User: The target is the DNA repair protein RadC from Alcaligenaceae, possibly just one domain of it: MNRPAVVRDFCISLLSHEVVEKCLLLLVNTRHQLIHHEEASRGTLNQTAVYPREIAATALRHNAWGVILAHNHPSGLAQPSLADIQLTQQLRRGLALLDIRLVDHIIVAGATAISLAELGKL
The starting binder is a nanobody: EVQLQASGGGFVQPGGSLRLSCAASGSSISTYVMGWFRQAPGKEREFVSAIDNDPSKNSYYADSVKGRFTISRDNSKNTVYLQMNSLRAEDTATYYCAPISLWADYDDPDYWGQGTQVTVSS

A model of the two together, with the target as the first chain:
């Protein structure tokens, strides 16, 4: 049985009705509380849509402890693509060089959400 | 550390209204994205609504409550509110308020504290 984390339900509320791919950046403090969120990109999620430098700058402006990416699959299939996994791992490595923690990547499809961290794909 | 107390629950007939309050103490909630959650007997806790911090104060709702519930906040009183209109039997639950958090497990009693009971019955 999938037990939703609070942040995953919030991501579902933001993304479940989106008809195009949309990527959100969520910023958390050391107590893992959400302190800021914003749209990172629209359209197909790929390396030209999100950049570690820009994510790090936003995280620093808000004094964030870590960042979470969230995006939707308008298809309704939550399973991450190989491209999703590769992008996530590249972003995590890039952010780590800037001392920014990528805590998770959440994929929303309809009323469901999956965590790449829980799948071991981070 | 913020401490939160939800109140304002009660008995109401279908179609009625209630206003819940969530008073915070210990520290300010003005920097947090705040949420309302509920748990009906025999069911898992679920997301109801969330509200951004200043300046935007955008609000978000689960599909089951859109158009009927309104979340608001008054940072000068360190309080979040949930106005519940057109109540239905399925809204019967204990309602909780909390910051949106990555690590809050829905089963963590230390995170949730006490809630306020809403009972909708003819």
């Amino acid at each position: 049985m999938n037990r939703p984390a609070v942040v995953r339900d919030f991501c579902i509320s933001l993304l479940s009705h989106e008809v195009v791919e949309k990527c959100l950046l969520l910023l958390v403090n050391t107590r893992h509380q959400l302190i800021h969120h914003e749209e990172a990109s629209r359209g197909t999620l790929n390396q030209t849509a999100v950049y570690p430098r820009e994510i790090a700058a936003t995280a620093l402006r808000h004094n964030a402890w870590g960042v979470i990416l969230a995006h939707n699959h308008p298809s309704g299939l939550a399973q991450p693509s190989l491209a999703d996994i590769q992008l996530t791992q590249q972003l995590r490595r890039g952010l780590a060089l800037l001392d920014i923690r990528l805590v998770d990547h959440i994929i929303v499809a309809g009323a469901t959400a999956i965590s790449l961290a829980e799948l071991g794909k981070l | 550390e913020v401490q939160l107390q939800a109140s304002g629950g009660g008995f109401v007939q279908p179609g009625g209204s209630l206003r819940l309050s969530c008073a915070a103490s210990g520290s300010s909630i003005s920097t947090y994205v705040m949420g309302w959650f509920r748990q009906a007997p025999g069911k898992e806790r679920e997301f109801v609504s969330a509200i951004d911090n200043d300046p935007s104060k955008n609000s978000y709702y689960a599909d089951s409550v859109k158009g009927r519930f309104t979340i608001s906040r008054d940072n000068s009183k360190n309080t979040v509110y949930l106005q519940m209109n057109s109540l239905r039997a399925e809204d019967t639950a204990t309602y909780y308020c909390a910051p949106i958090s990555l690590w809050a497990d829905y089963d963590d009693p230390d995170y949730w504290g006490q809630g306020t009971q809403v009972t909708v019955s003819s």
Where do they meet?

Reply: The nanobody covers a target helix carrying V6, V7, F10 and L14, along with the target's stretch from R31 to H37. Numbering is sequential along each chain, without an antibody scheme. The structures, and every verdict on whether binding rises, falls or holds, come from computation rather than measurement.

User: What happens with D52->N and I100->V in the binder? In CDR2, D52 hydrogen-bonds to target H37. In CDR3, I100 rests against target V6, F10 and L34 and pairs backbones with L34.

Reply: Predicted affinity is far lower, and no reliable binding arrangement emerges. Either the lost charge or the smaller hydrophobic side chain could be responsible.

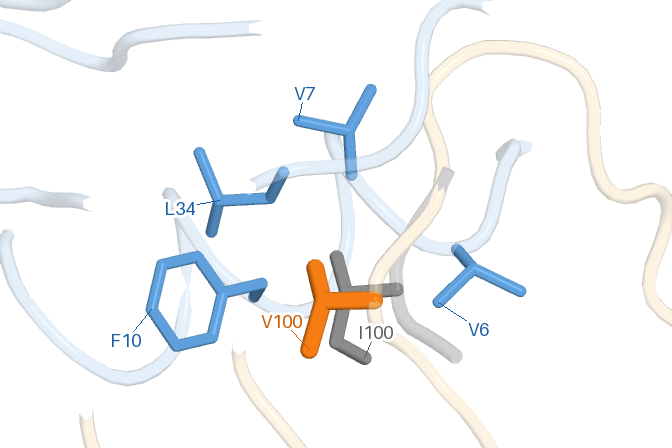
I100->V near target V6, V7, F10 and L34, with the old side chain gray, the new one orange and target residues blue. The close-ups each come from a single predicted structure, whose polar contacts are dashed; the text counts only contacts that most of the models share.

User: Back on the starting design, what about I100->Q alone, at that same hydrophobic patch?

Reply: The predicted effect is strongly negative. The binder cannot be placed with confidence, plausibly because a polar amide suits these nonpolar neighbors poorly.

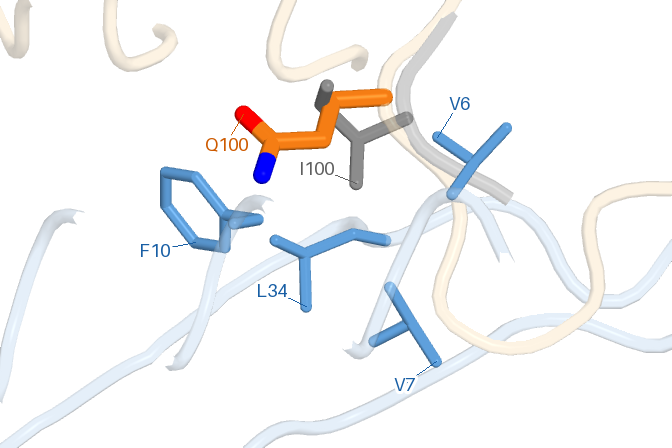
I100->Q, laid onto the earlier pose, near target V6, V7, F10 and L34.

User: CDR3's S101 touches target Q33 and hydrogen-bonds to the backbone of target H32. How does S101->A fare?

Reply: Predicted affinity is about the same, so serine stays. Alanine loses that bond but still touches Q33 and gains a backbone bond to target V7, suggesting the hydroxyl is dispensable.

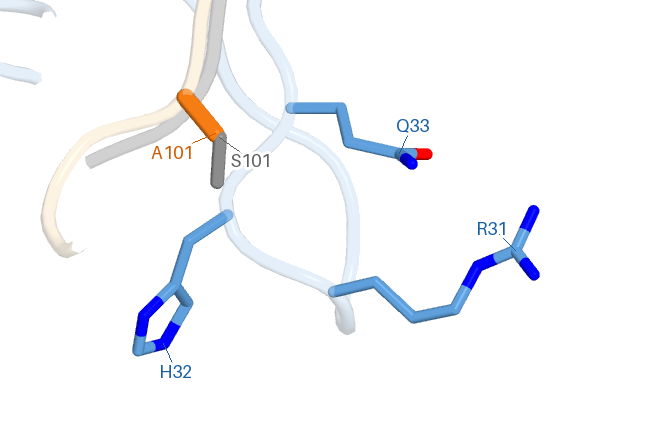
S101->A near target R31, H32 and Q33.

User: And I100->Y, putting a ring against target V6, F10 and L34?

Reply: This design is a much poorer predicted binder, with no trustworthy pose. Taken with glutamine, it suggests the spot needs both isoleucine's shape and its hydrophobicity.

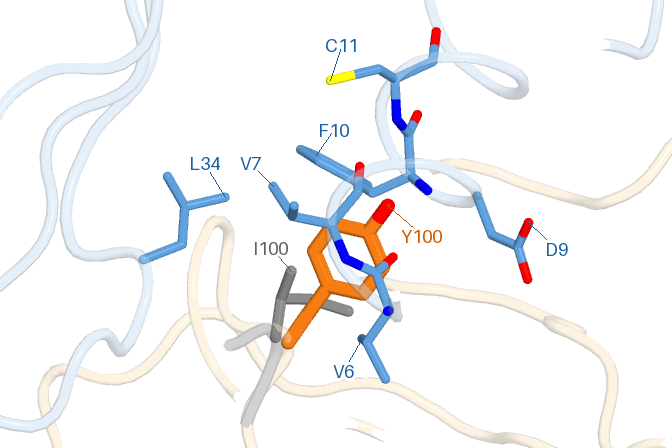
I100->Y, laid onto the earlier pose, near target V6, F10 and L34.

User: W103 in CDR3 lies against target H32 and hydrogen-bonds to it. What does W103->D do?

Reply: It is expected to help, and this becomes the best design so far. Aspartate keeps both interactions, so the contacts don't explain the gain. A small acid may suit the nearby target R3 and R31.

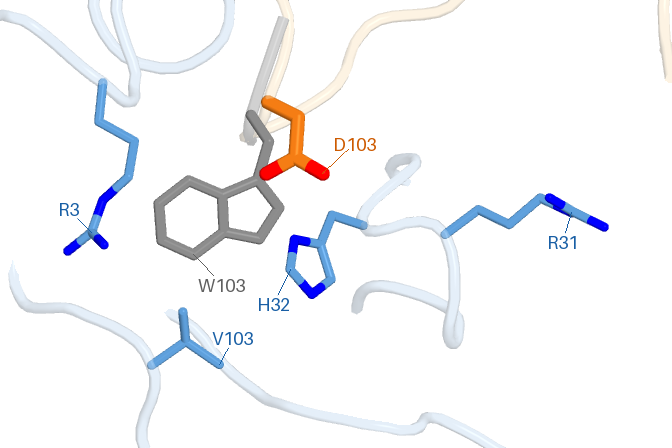
W103->D near target R3, R31 and H32.

User: With D103 in place, what about D54->I? That CDR2 aspartate has no lasting contact with the target.

Reply: Predicted affinity is lower, so D54 stays. Isoleucine makes no lasting contact either, leaving the interface without an explanation.

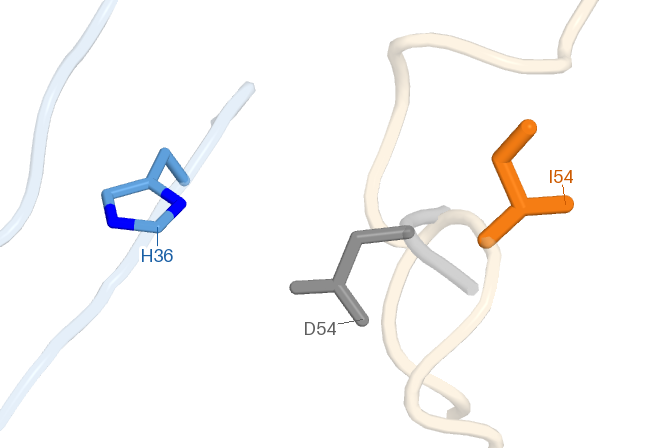
D54->I near target H36.

User: How about A50->Y with D103->E? A50 in CDR2 touches target F10, and D103 touches and bonds to target H32.

Reply: The predicted effect is roughly neutral, and neither is kept. Y50 reaches target F10 and L14, while framework Y60 loses both and framework D63 loses its bond to target H17. E103 retains only the hydrogen bond to H32. Gains and losses may cancel.

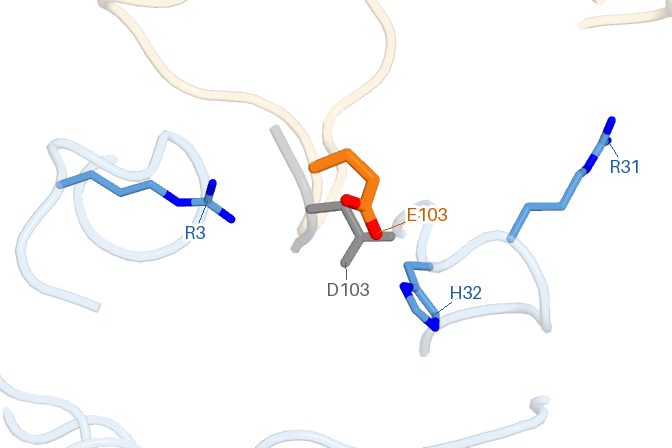
D103->E near target R3, R31 and H32.

User: What about L102->E with Y106->N, both in CDR3? L102 nestles among target V7, H32, I68 and V103, pairing backbones with H32. Y106 touches target V6 and D9 and hydrogen-bonds to D9.

Reply: Together they are expected to hurt and are dropped. E102 keeps most of those contacts but sits near the like-charged target D104, while N106 only grazes target R3, A5 and V6. Binder D103 also loses its bond to H32. Repulsion and lost packing could both contribute.

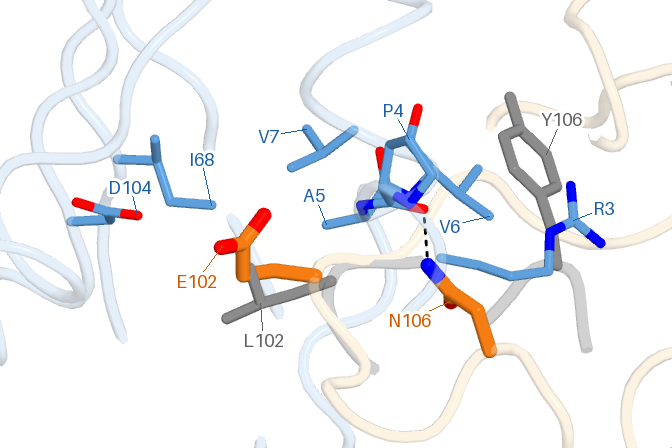
L102->E and Y106->N near target V6, V7, I68 and D104.

User: CDR1's Y32 touches and hydrogen-bonds to target Q33, as D52 does with target H37. What comes of Y32->E with D52->R?

Reply: Predicted affinity is much lower, so both revert. E32 touches Q33 without the bond, R52 bonds to target H36 and the H37 backbone, and binder N53 loses a bond to the backbone of target I35. Charge reversal at 52 may disturb this edge, but the two effects cannot be separated.

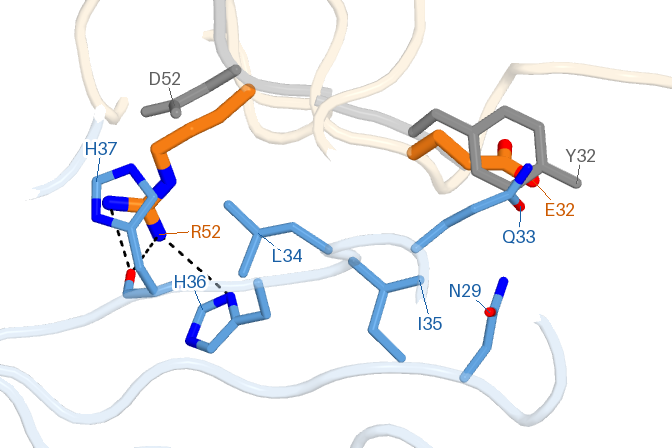
Y32->E and D52->R near target Q33, I35, H36 and H37.

User: What does L102->Y do in the pocket of target V7, H32, I68 and V103?

Reply: It gives a better predicted binder, now the best design so far. Tyrosine keeps the backbone bond and the contacts with V7, I68 and V103, adds target P4 and D104, and hydrogen-bonds to D104. Its ring probably fills the hydrophobic pocket while its hydroxyl reaches the acid.

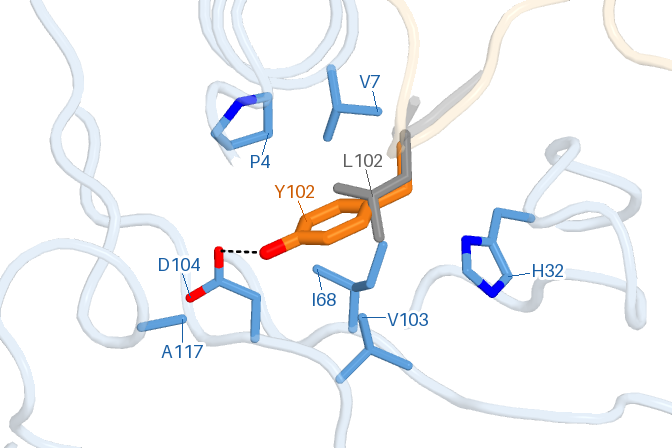
L102->Y near target P4, V7, I68, V103 and D104.

User: Carrying D103 and Y102 forward, what about V33->T? This CDR1 valine touches target F10 and L34 and pairs backbones with L34.

Reply: The predicted effect is strongly negative, so valine stays. Threonine keeps those contacts, although framework F47 loses touch with target D9, and binder D52 no longer rests against target H37. A hydroxyl beside two hydrophobic side chains may be costly to bury.

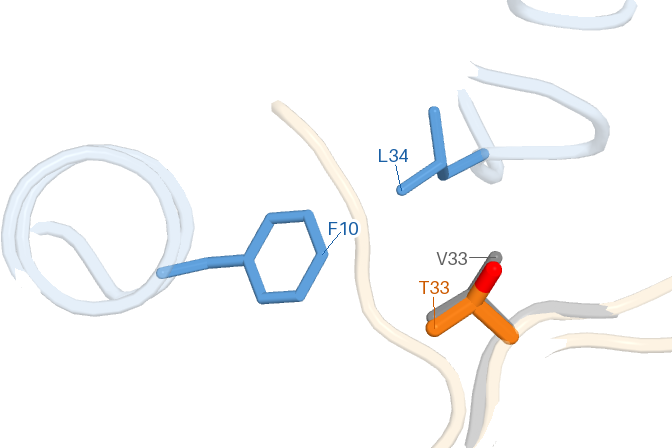
V33->T near target F10 and L34.

User: And D110->G, at a CDR3 position with no persistent target contact?

Reply: That substitution is expected to hurt and is left out. Glycine makes no persistent contact either, but binder Y102 loses target P4. Added flexibility may unsettle the loop.

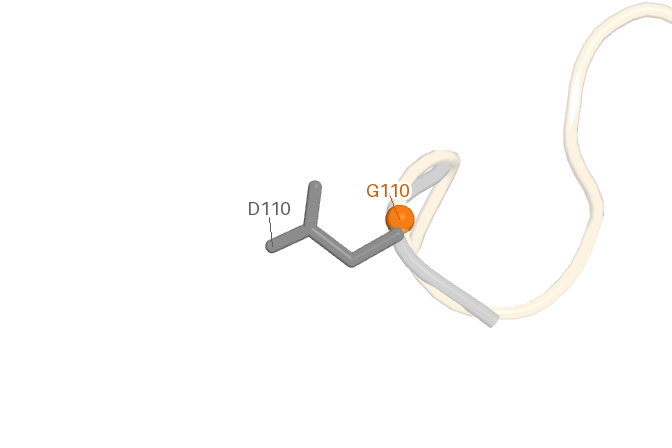
D110->G, with no target residue close enough to draw.

User: Y102 occupies its pocket and hydrogen-bonds to target D104. How does Y102->R compare?

Reply: It is a poorer predicted binder, so tyrosine remains. Arginine forms a salt bridge with D104 and still touches target P4, V7, I68 and V103. The charge pair apparently cannot make up for replacing a ring in this largely hydrophobic pocket.

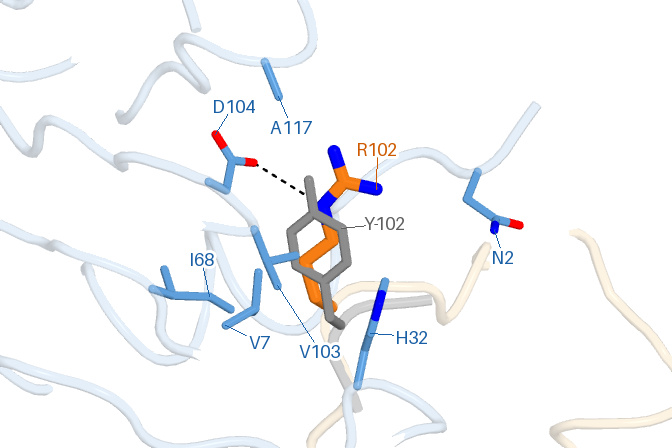
Y102->R near target V7, I68, V103 and D104.

User: What about Y32->I with S101->T? Both old residues touch target Q33; Y32 bonds to it, and S101 to the backbone of target H32.

Reply: Predicted affinity is higher, making this the best design so far. I32 touches Q33 without the bond. T101 keeps the H32 bond, meets target V6 and pairs backbones with target V7. Binder P99 now reaches Q33 and binder D107 bonds to the backbone of target A5, although V33, F47 and D52 on the binder lose some packing. CDR3 may be seated better, but neither substitution can take sole credit.

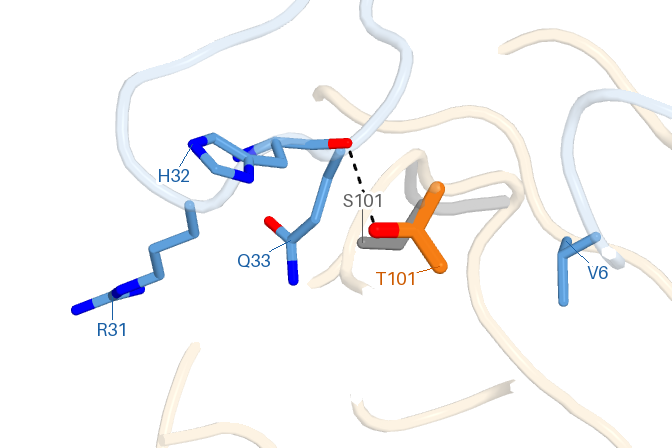
S101->T near target V6, R31, H32 and Q33.

User: In that design, D103 only brushes target R31 and H32. What does D103->E do alone?

Reply: The predicted effect is negative, so aspartate stays. Glutamate touches and bonds to H32, but binder T101 loses its contact with target V6 and its bonds to the V7 and H32 backbones. The longer side chain may pull the loop out of place.

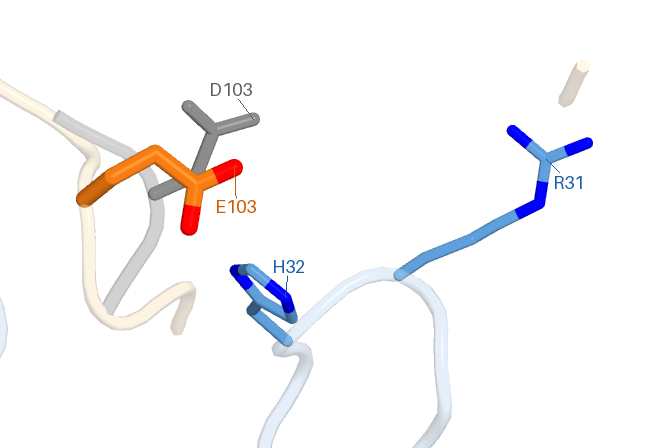
D103->E near target R31 and H32.

User: And Y102->V, where tyrosine touches target P4, V7, I68, V103 and D104?

Reply: Predicted affinity is lower. Valine keeps only target I68 and the backbone bond to target H32, and binder T101 and D107 lose contacts too. It seems too short to fill the pocket and steady the loop.

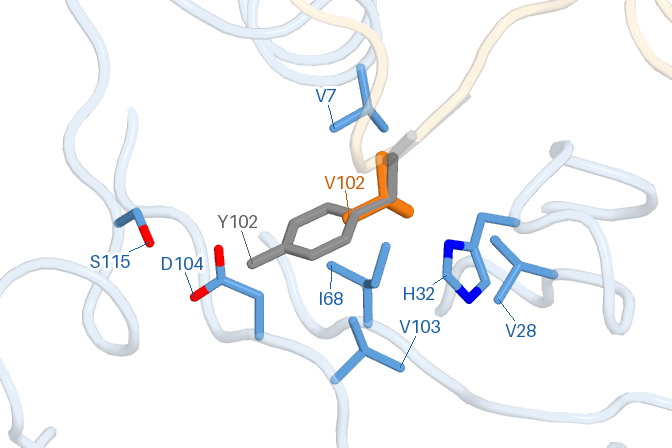
Y102->V near target V7, H32, I68, V103 and D104.

User: Which design comes out best overall?

Reply: The one with Y32->I, S101->T, L102->Y and W103->D, a far better predicted binder than the start, with a confidently modelled interface: EVQLQASGGGFVQPGGSLRLSCAASGSSISTIVMGWFRQAPGKEREFVSAIDNDPSKNSYYADSVKGRFTISRDNSKNTVYLQMNSLRAEDTATYYCAPITYDADYDDPDYWGQGTQVTVSS

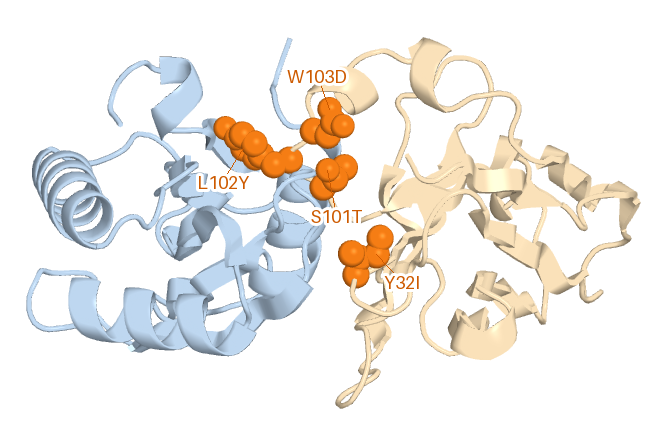
The final complex, with the target pale blue, the binder pale orange and side chains that differ from the start as orange spheres.

User: What does this target want from a binder?

Reply: The predictions favor branched hydrophobic side chains at binder V33 and I100, which pair backbones with target L34, with I100 also covering target V6, V7 and F10. Binder position 102 does best with tyrosine, whose ring fills the pocket by target I68 and V103 and whose hydroxyl meets target D104. Aspartate is preferred at binder 103, and I32 with T101 is favored as a pair. Framework F37, F47, Y60 and W112 cover the target helix, though none is varied here.

The predictions argue against threonine at binder 33, polar or bulky replacements at 100, and charged or short side chains at 102. They favor leaving binder D54 and D110 alone despite their lack of steady contacts. Binder D52 and Y106 also look worth keeping, though each is changed only alongside another substitution.